# Mutating a nanobody against an HTH HARE-type domain

The target was an HTH HARE-type domain-containing protein from Planctomycetota.

Target sequence: MKTTKKNTKKQTSKKQTAKKPQAAKNVPAEPAKKMSGLDAAAKVLAEAGEPMNAKAIVETALAKGYWATGGKTPQGTLHAAMSREIVAKQDKSRFRKAARGMFELNR

Starting nanobody, numbered sequentially along the chain: QVQLVESGGGLVRPGGSLRLSCAASGSIDSSYSWGWYRQAPGKQRELVARIDDGGSTNYADSVKGRFTISRDNAKNAVYLQMNSLKPEDTAVYYCNALNSDYDPKRYWGQGTQVTVSS

Here is the predicted structure of the unmutated complex.
Amino acid sequence: MKTTKKNTKKQTSKKQTAKKPQAAKNVPAEPAKKMSGLDAAAKVLAEAGEPMNAKAIVETALAKGYWATGGKTPQGTLHAAMSREIVAKQDKSRFRKAARGMFELNR
Amino acid sequence: QVQLVESGGGLVRPGGSLRLSCAASGSIDSSYSWGWYRQAPGKQRELVARIDDGGSTNYADSVKGRFTISRDNAKNAVYLQMNSLKPEDTAVYYCNALNSDYDPKRYWGQGTQVTVSS
């Protein structure tokens, strides 16, 4: 009995604190509300007030400390994610294309 | 060495109309996307309207139904018809021309003031 409680307590106290802060929270129902790439992109675009390509958005988000990435090609990943949101949400997307490869806020 | 020059701004009462014009001096071709942006004091610059090279338009929600963007490729010009103007439309309006991300060429005008006040 204690082994089961201990396992549950250890799992609850350790795994929950180590893993729970990110696992279930606000991700599944919000396709691009992660404070990682897309939320940072929206903030960068709002502050710039002009269209930007994905590379410039990543560089700005990293320089301002809004986002951290471990990927080798974060601009390609961000480009794809913004493009998917535009297609999926249309008028409700945070983003729109200003020209090929150039993004801006959809307000 | 392209310059965009806005004109048509001014002071107008609420409910009034203005037509903004922006013309390019120099080489801009029909593949450019054109946009109007605005910036009110203490606020970030925001898109008002954009028209792409195929003539498709996008508008900020706050201006839909009141503003109309159009372009004249022969004159390298873009226009913004602003109807039913409100005090919250008060801002400096900027013209923008943009090509693509591969070797992007982008140009901004100097801005024209629009003031909507009683």

All structures and binding effects described here came from computation rather than experiment.

## Round 1: Asp101Tyr and Asp103Ser

Together, Asp101Tyr and Asp103Ser in the nanobody's CDR3 loop were expected to reduce affinity sharply. Asp101 had rested against target Asn53, Gly101 and Met102, with a backbone-to-backbone hydrogen bond to target Arg100, while Asp103 had no consistent partner. The variant could not be placed reliably on the target, and the mutations' effects could not be separated.

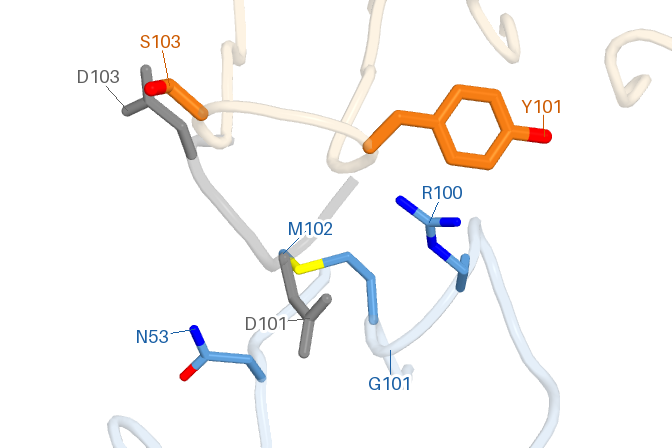
Asp101Tyr and Asp103Ser overlaid on the earlier pose, with old side chains gray, new ones orange, and target Asn53, Arg100, Gly101 and Met102 blue. Here and below, any dashes link polar atoms that lie close in one sampled model; a bond that most other predictions lack is treated as absent in the text.

## Round 2: Ser100Asp and Arg106His

With Ser100Asp and Arg106His in CDR3, computed binding hardly moved, so the starting design remained the running best. Asp100 lay against target Arg100, as the serine had. His106 kept the hydrogen bond to the backbone of target Pro51 but replaced a salt bridge to target Glu50 with packing.

Elsewhere, nanobody Arg45 gained a salt bridge to that glutamate, and nanobody Arg50 traded its salt bridge with target Glu104 for a hydrogen bond to the backbone of target Ala98. Gains and losses may have balanced.

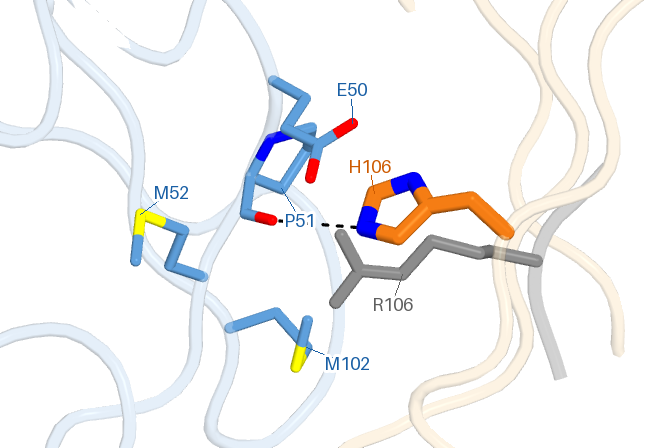
Arg106His beside target Glu50, Pro51, Met52 and Met102.

## Round 3: Asn58Asp and Asp101Thr

Asn58Asp in CDR2 and Asp101Thr in CDR3 made the nanobody far less likely to bind, by the model. Asn58 had leaned on target Arg96, where a negative charge might seem welcome, but threonine also brought a branched side chain to the contact around target Gly101. No dependable pose emerged to show which mattered.

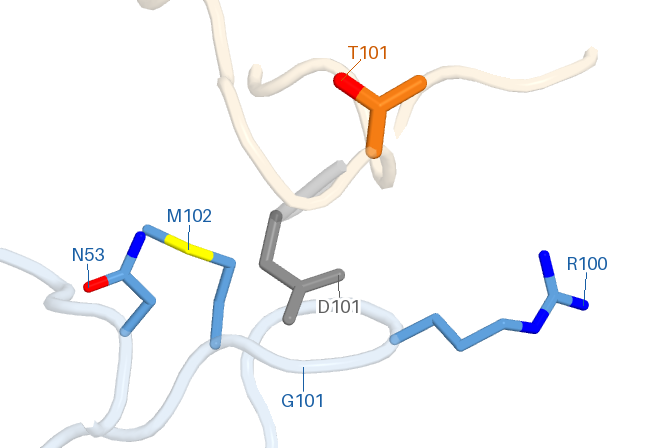
Asp101Thr with target Asn53, Arg100, Gly101 and Met102.

## Round 4: Asp101Tyr

Asp101Tyr alone made the modelled interaction much weaker. The placement was again uncertain, so this mutation was enough to reproduce the result of round 1. A bulky aromatic ring probably could not substitute for a small carboxylate against the target loop around Gly101.

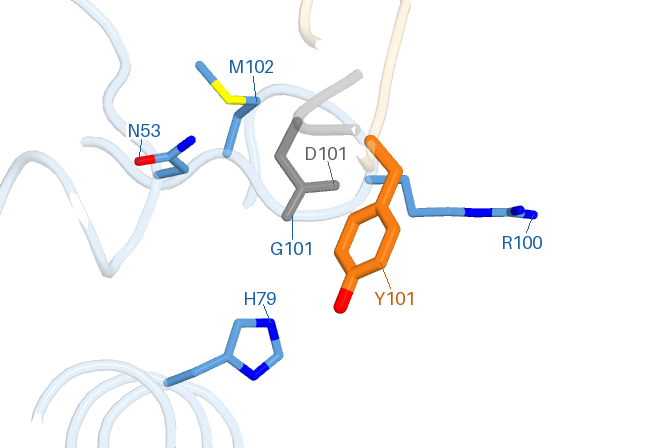
Asp101Tyr among target Asn53, His79, Arg100, Gly101 and Met102.

## Round 5: Ser33Ile and Asp101Gln

When Ser33Ile in CDR1 was paired with Asp101Gln, computed binding fell steeply. Ser33 had hydrogen-bonded to the backbone of target Ala98, which isoleucine's side chain could not do, and glutamine removed the charge at nanobody position 101. Either loss might have explained the lack of a well-defined complex.

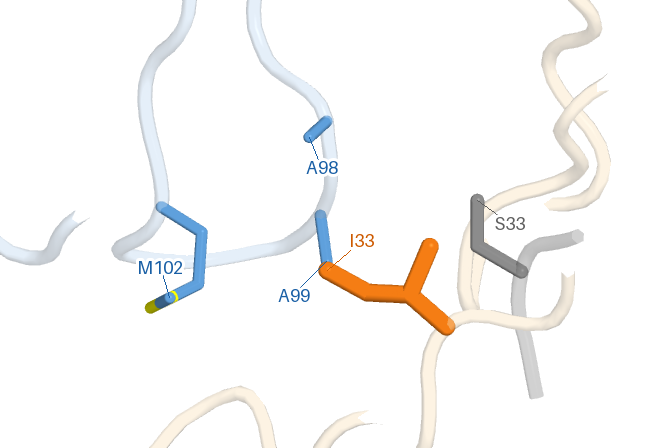
Ser33Ile near target Ala98, Ala99 and Met102.

## Round 6: Ser33Thr

The single mutation Ser33Thr was expected to reduce affinity greatly. Threonine retained a hydroxyl that could in principle bond to the backbone of target Ala98, yet the model found no convincing pose. This suggested that there was little room for an extra methyl group beside the target strand.

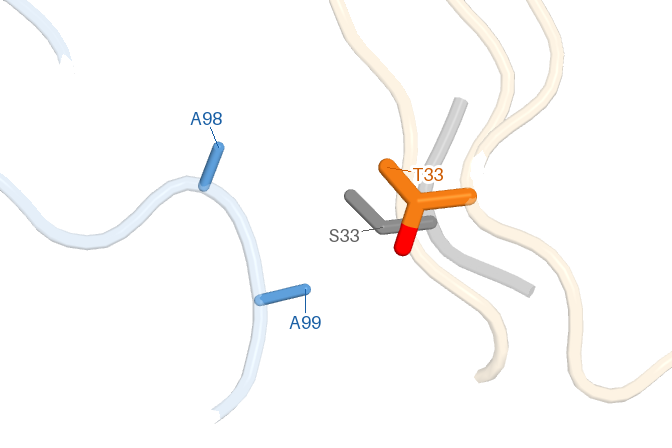
Ser33Thr next to target Ala98 and Ala99.

## Round 7: Arg50Asn and Asn58Asp

The CDR2 pair Arg50Asn and Asn58Asp left the modelled interaction far weaker. Arg50 had lain against target Ala98 and formed a salt bridge with target Glu104, while Asn58 had touched target Arg96. The new contacts were uncertain, but removing a positive charge and adding a negative one plausibly made the approach to that glutamate less favorable.

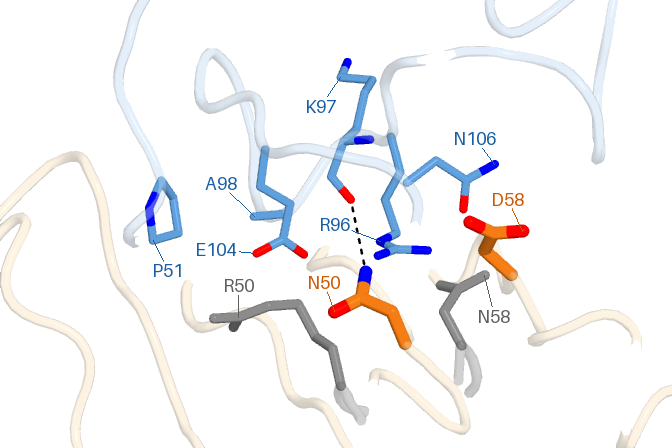
Arg50Asn and Asn58Asp with target residues including Arg96, Ala98 and Glu104.

## Round 8: Asn58Tyr and Arg106Trp

Asn58Tyr in CDR2 and Arg106Trp in CDR3 were expected to enhance affinity, and this variant became the running best. Tyr58 preserved the contact with target Arg96, offering a broad ring of the kind that suits arginine. Trp106 only grazed target Met102, giving up the salt bridge to target Glu50 and the hydrogen bond to target Pro51.

The nanobody framework appeared to compensate: its Arg45 formed a salt bridge with target Glu50, and its Tyr37 settled against target Gly49 and Glu50. Neither mutation could be credited alone.

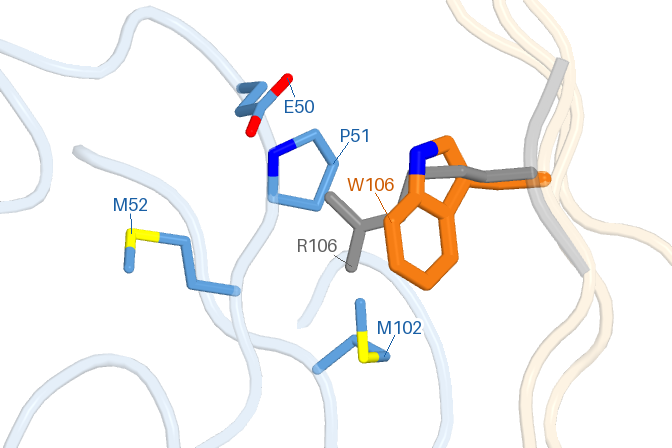
Arg106Trp alongside target Glu50, Pro51, Met52 and Met102.

## Round 9: Ser100Thr

Adding Ser100Thr to CDR3 of the running best sent computed binding far down. Serine had only brushed target Ala99 and Arg100, whereas threonine sat more firmly against that alanine. The contacts did not explain so large a drop.

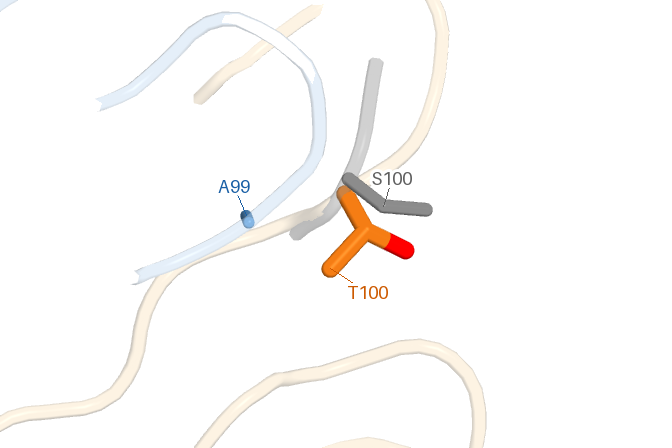
Ser100Thr by target Ala99, with the earlier nanobody overlaid on the new pose.

## Round 10: Arg50Gly

With Arg50Gly in CDR2, the nanobody was much less likely to bind, by the model. Glycine had no side chain to replace arginine's packing on target Ala98 and Glu104 or its salt bridge to the latter, and no reliable pose was found. Since round 2 had tolerated losing that bridge, arginine's reach and bulk may have mattered alongside its charge.

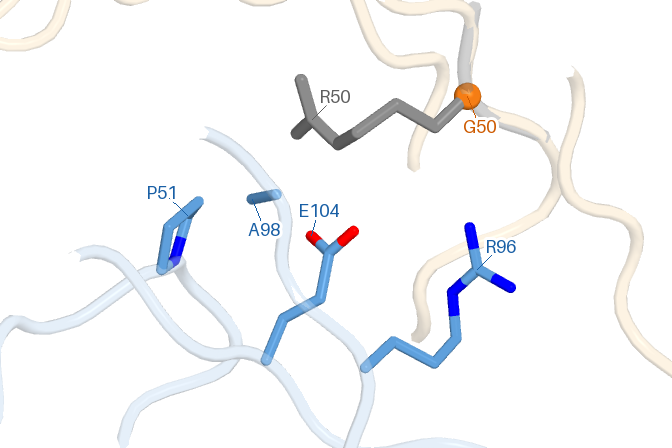
Arg50Gly overlaid on the earlier pose, with target Pro51, Arg96, Ala98 and Glu104.

## Round 11: Ser33Lys and Tyr102Phe

Ser33Lys in CDR1 and Tyr102Phe in CDR3 weakened the modelled interaction severely. Tyr102 had made only glancing contact with target Arg100, while lysine put a long, charged chain where serine had bonded to target Ala98. Round 6 made lysine the likelier cause, although this poorly defined complex could not confirm it.

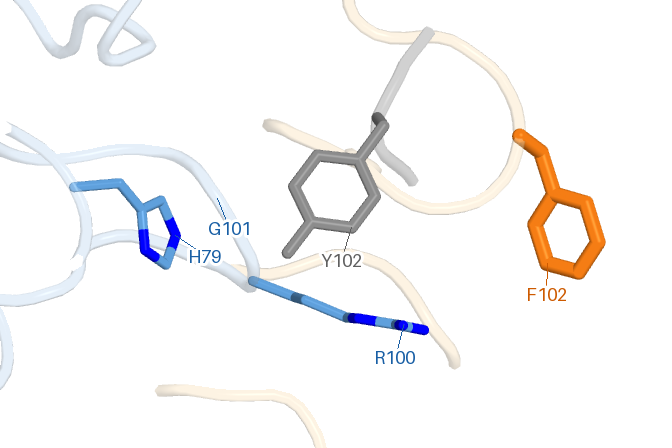
Tyr102Phe superimposed on the earlier pose, near target His79, Arg100 and Gly101.

## Round 12: Asn96Tyr

Asn96Tyr, at the base of CDR3, was expected to reduce affinity by a wide margin. The asparagine had scarcely reached target Pro51, and the larger residue left the nanobody without a trustworthy placement. The ring may have crowded the interface or disturbed the loop, since a light contact need not imply spare room.

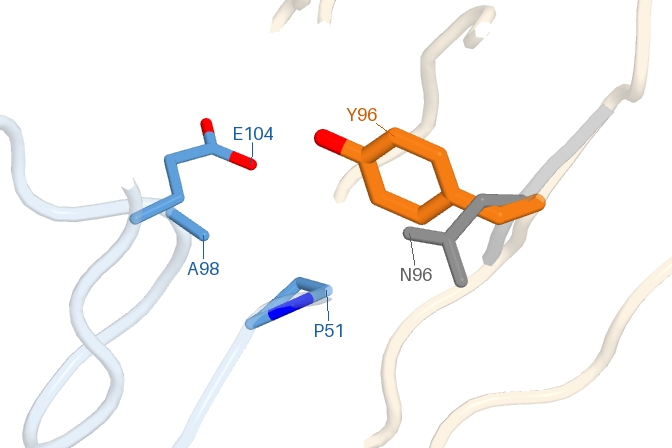
Asn96Tyr laid onto the earlier pose, with target Pro51, Ala98 and Glu104.

## Round 13: Leu98Val and Asp101Glu

After Leu98Val and Asp101Glu in CDR3, computed binding went up, and both mutations joined the running best. Val98 kept leucine's contacts with target Ala98, Ala99 and Met102 but no longer reached target Pro51.

In the previous running best, Asp101 had been only skimming target Arg100. Glu101 restored the backbone hydrogen bond to that residue and the packing against target Asn53, Gly101 and Met102. Extra reach with the same charge may have helped, or the smaller valine may have let the loop settle closer.

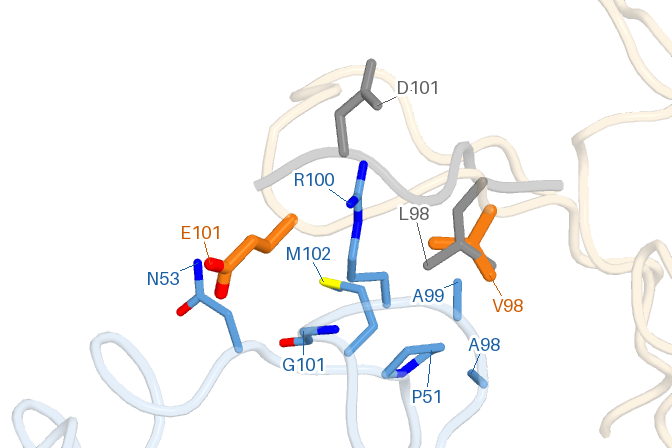
Leu98Val and Asp101Glu with target Pro51, Asn53 and Ala98 through Met102.

## Round 14: Asp52Leu

Asp52Leu in CDR2 made the modelled interaction stronger and was carried forward. Aspartate had lacked a lasting target contact, whereas leucine rested on target Ala98, probably giving its methyl group a better, nonpolar neighbor. Nanobody Tyr58 also gained hydrogen bonds to target Glu104 and the backbone of target Lys97, and framework Leu47 met target Asn106.

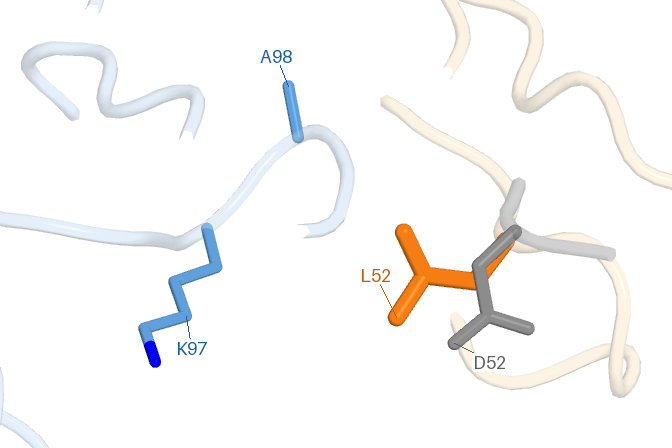
Asp52Leu beside target Lys97 and Ala98.

## Round 15: Ser33Phe and Glu101Pro

Combining Ser33Phe in CDR1 with Glu101Pro in CDR3 made binding far less likely, by the model. The replaced residues had hydrogen-bonded to the target backbone at Ala98 and Arg100, respectively. No clear pose remained, perhaps because phenylalanine was too bulky, or because proline stiffened the loop and removed a backbone NH.

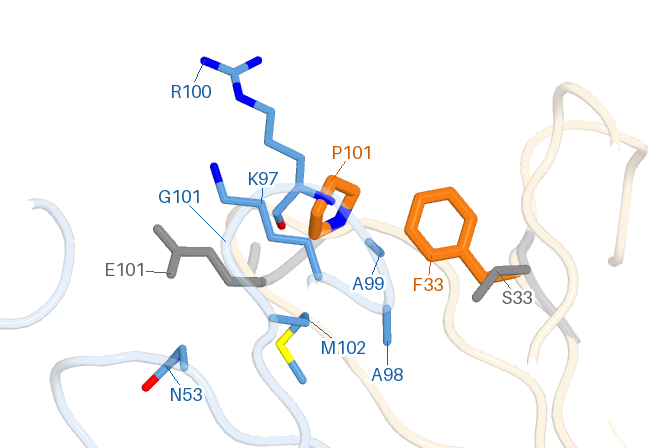
Ser33Phe and Glu101Pro overlaid on the earlier pose, with target Asn53 and Lys97 through Met102.

## Round 16: Arg50Leu and Asn96Leu

Arg50Leu in CDR2 and Asn96Leu in CDR3 brought computed binding down sharply. Leucine could not reproduce the salt bridge from nanobody Arg50 to target Glu104, and the second mutation removed a polar group near target Pro51. With the complex unresolved, the share of each remained unknown.

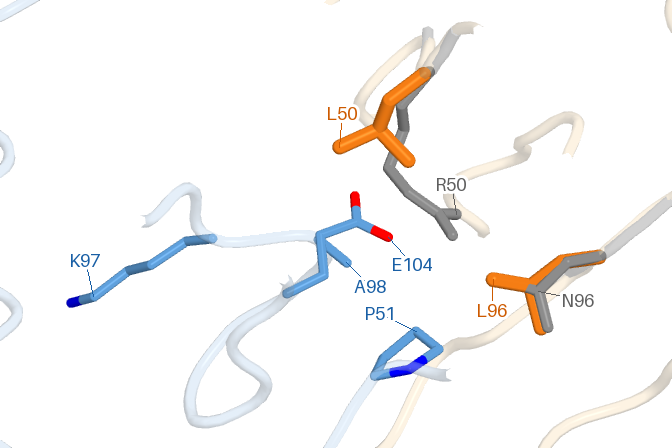
Arg50Leu and Asn96Leu superimposed on the earlier pose, with target Pro51, Lys97, Ala98 and Glu104.

## Round 17: Ser33Val

Ser33Val in CDR1 was expected to reduce affinity heavily. Valine lacked the hydroxyl that had bonded to the backbone of target Ala98, and the model could not settle on a placement. Because threonine had fared similarly with a hydroxyl present, branching close to the backbone seemed a shared problem.

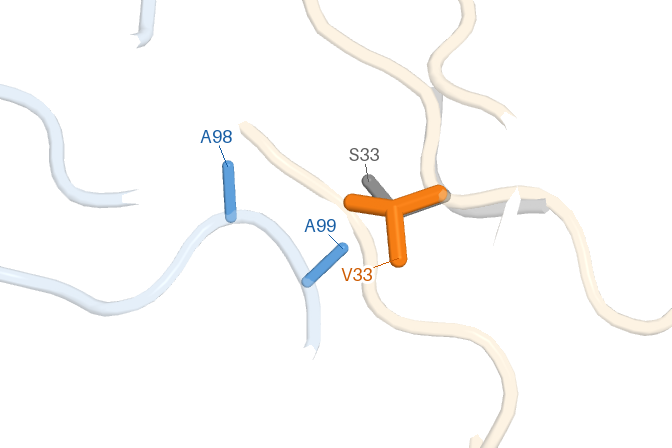
Ser33Val laid onto the earlier pose, next to target Ala98 and Ala99.

## Round 18: Glu101His

With Glu101His in CDR3, the modelled interaction got weaker, and the running best stood. Histidine merely brushed target Arg100, losing glutamate's backbone hydrogen bond there and its packing against target Asn53, Gly101 and Met102. Nanobody Val98 also lost contact with target Ala98, and nanobody Tyr59 its backbone hydrogen bond to target Asn106, suggesting a wider shift in the fit.

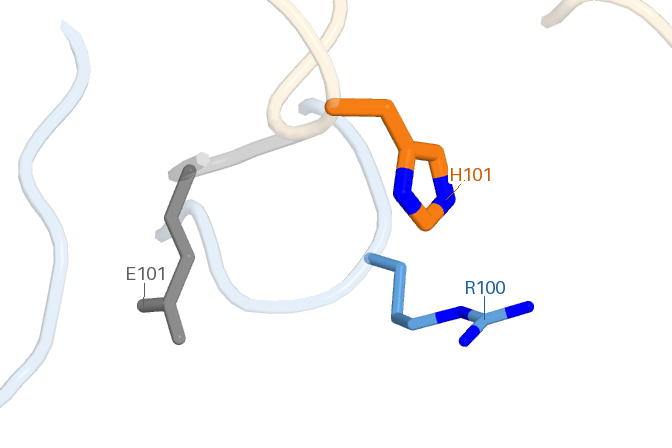
Glu101His by target Arg100, with the earlier nanobody overlaid on the new pose.

## What the predictions favored

The best design overall came from round 14 and carried Asp52Leu, Asn58Tyr, Leu98Val, Asp101Glu and Arg106Trp. By the model, it was far more likely to bind than the starting nanobody, and its interface was predicted with confidence.

Final sequence: QVQLVESGGGLVRPGGSLRLSCAASGSIDSSYSWGWYRQAPGKQRELVARILDGGSTYYADSVKGRFTISRDNAKNAVYLQMNSLKPEDTAVYYCNAVNSEYDPKWYWGQGTQVTVSS

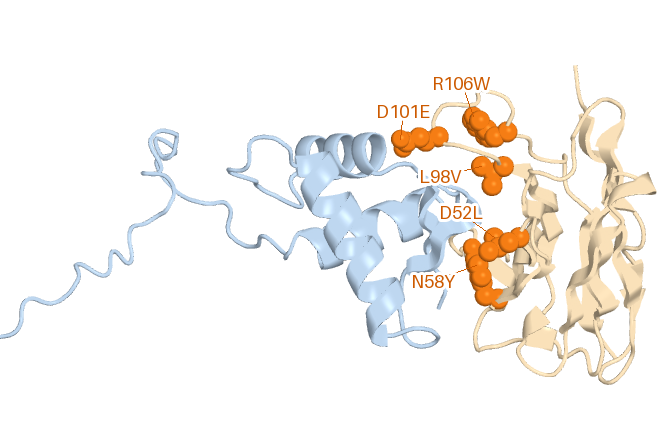
The final complex, with the target pale blue, the nanobody pale orange and side chains that differ from the start as orange spheres.

The predictions favored a close fit to the target strands carrying Ala98 and Glu104. On the nanobody, this meant a small serine at position 33 to bond with the target backbone, a long, positive arginine at 50 to meet both residues, and a nonpolar leucine at 52 to cover the alanine. Aromatic Tyr58 against target Arg96 and compact Val98 against target Ala98 and Met102 also fitted, although each arrived with another mutation.

At nanobody position 101, the model preferred an acidic residue lying against the target loop around Gly101, even though no salt bridge explained that preference. Position 106 was more permissive. Framework residues, none of them mutated, completed the interface: Tyr37, Arg45 and Trp108 around target Gly49 and Glu50, and Leu47 and Asp61 toward the target's C-terminus.

The predictions argued against branched or larger residues at nanobody position 33, removing the arginine at 50, aromatic rings at 96 or 101, and threonine at 100.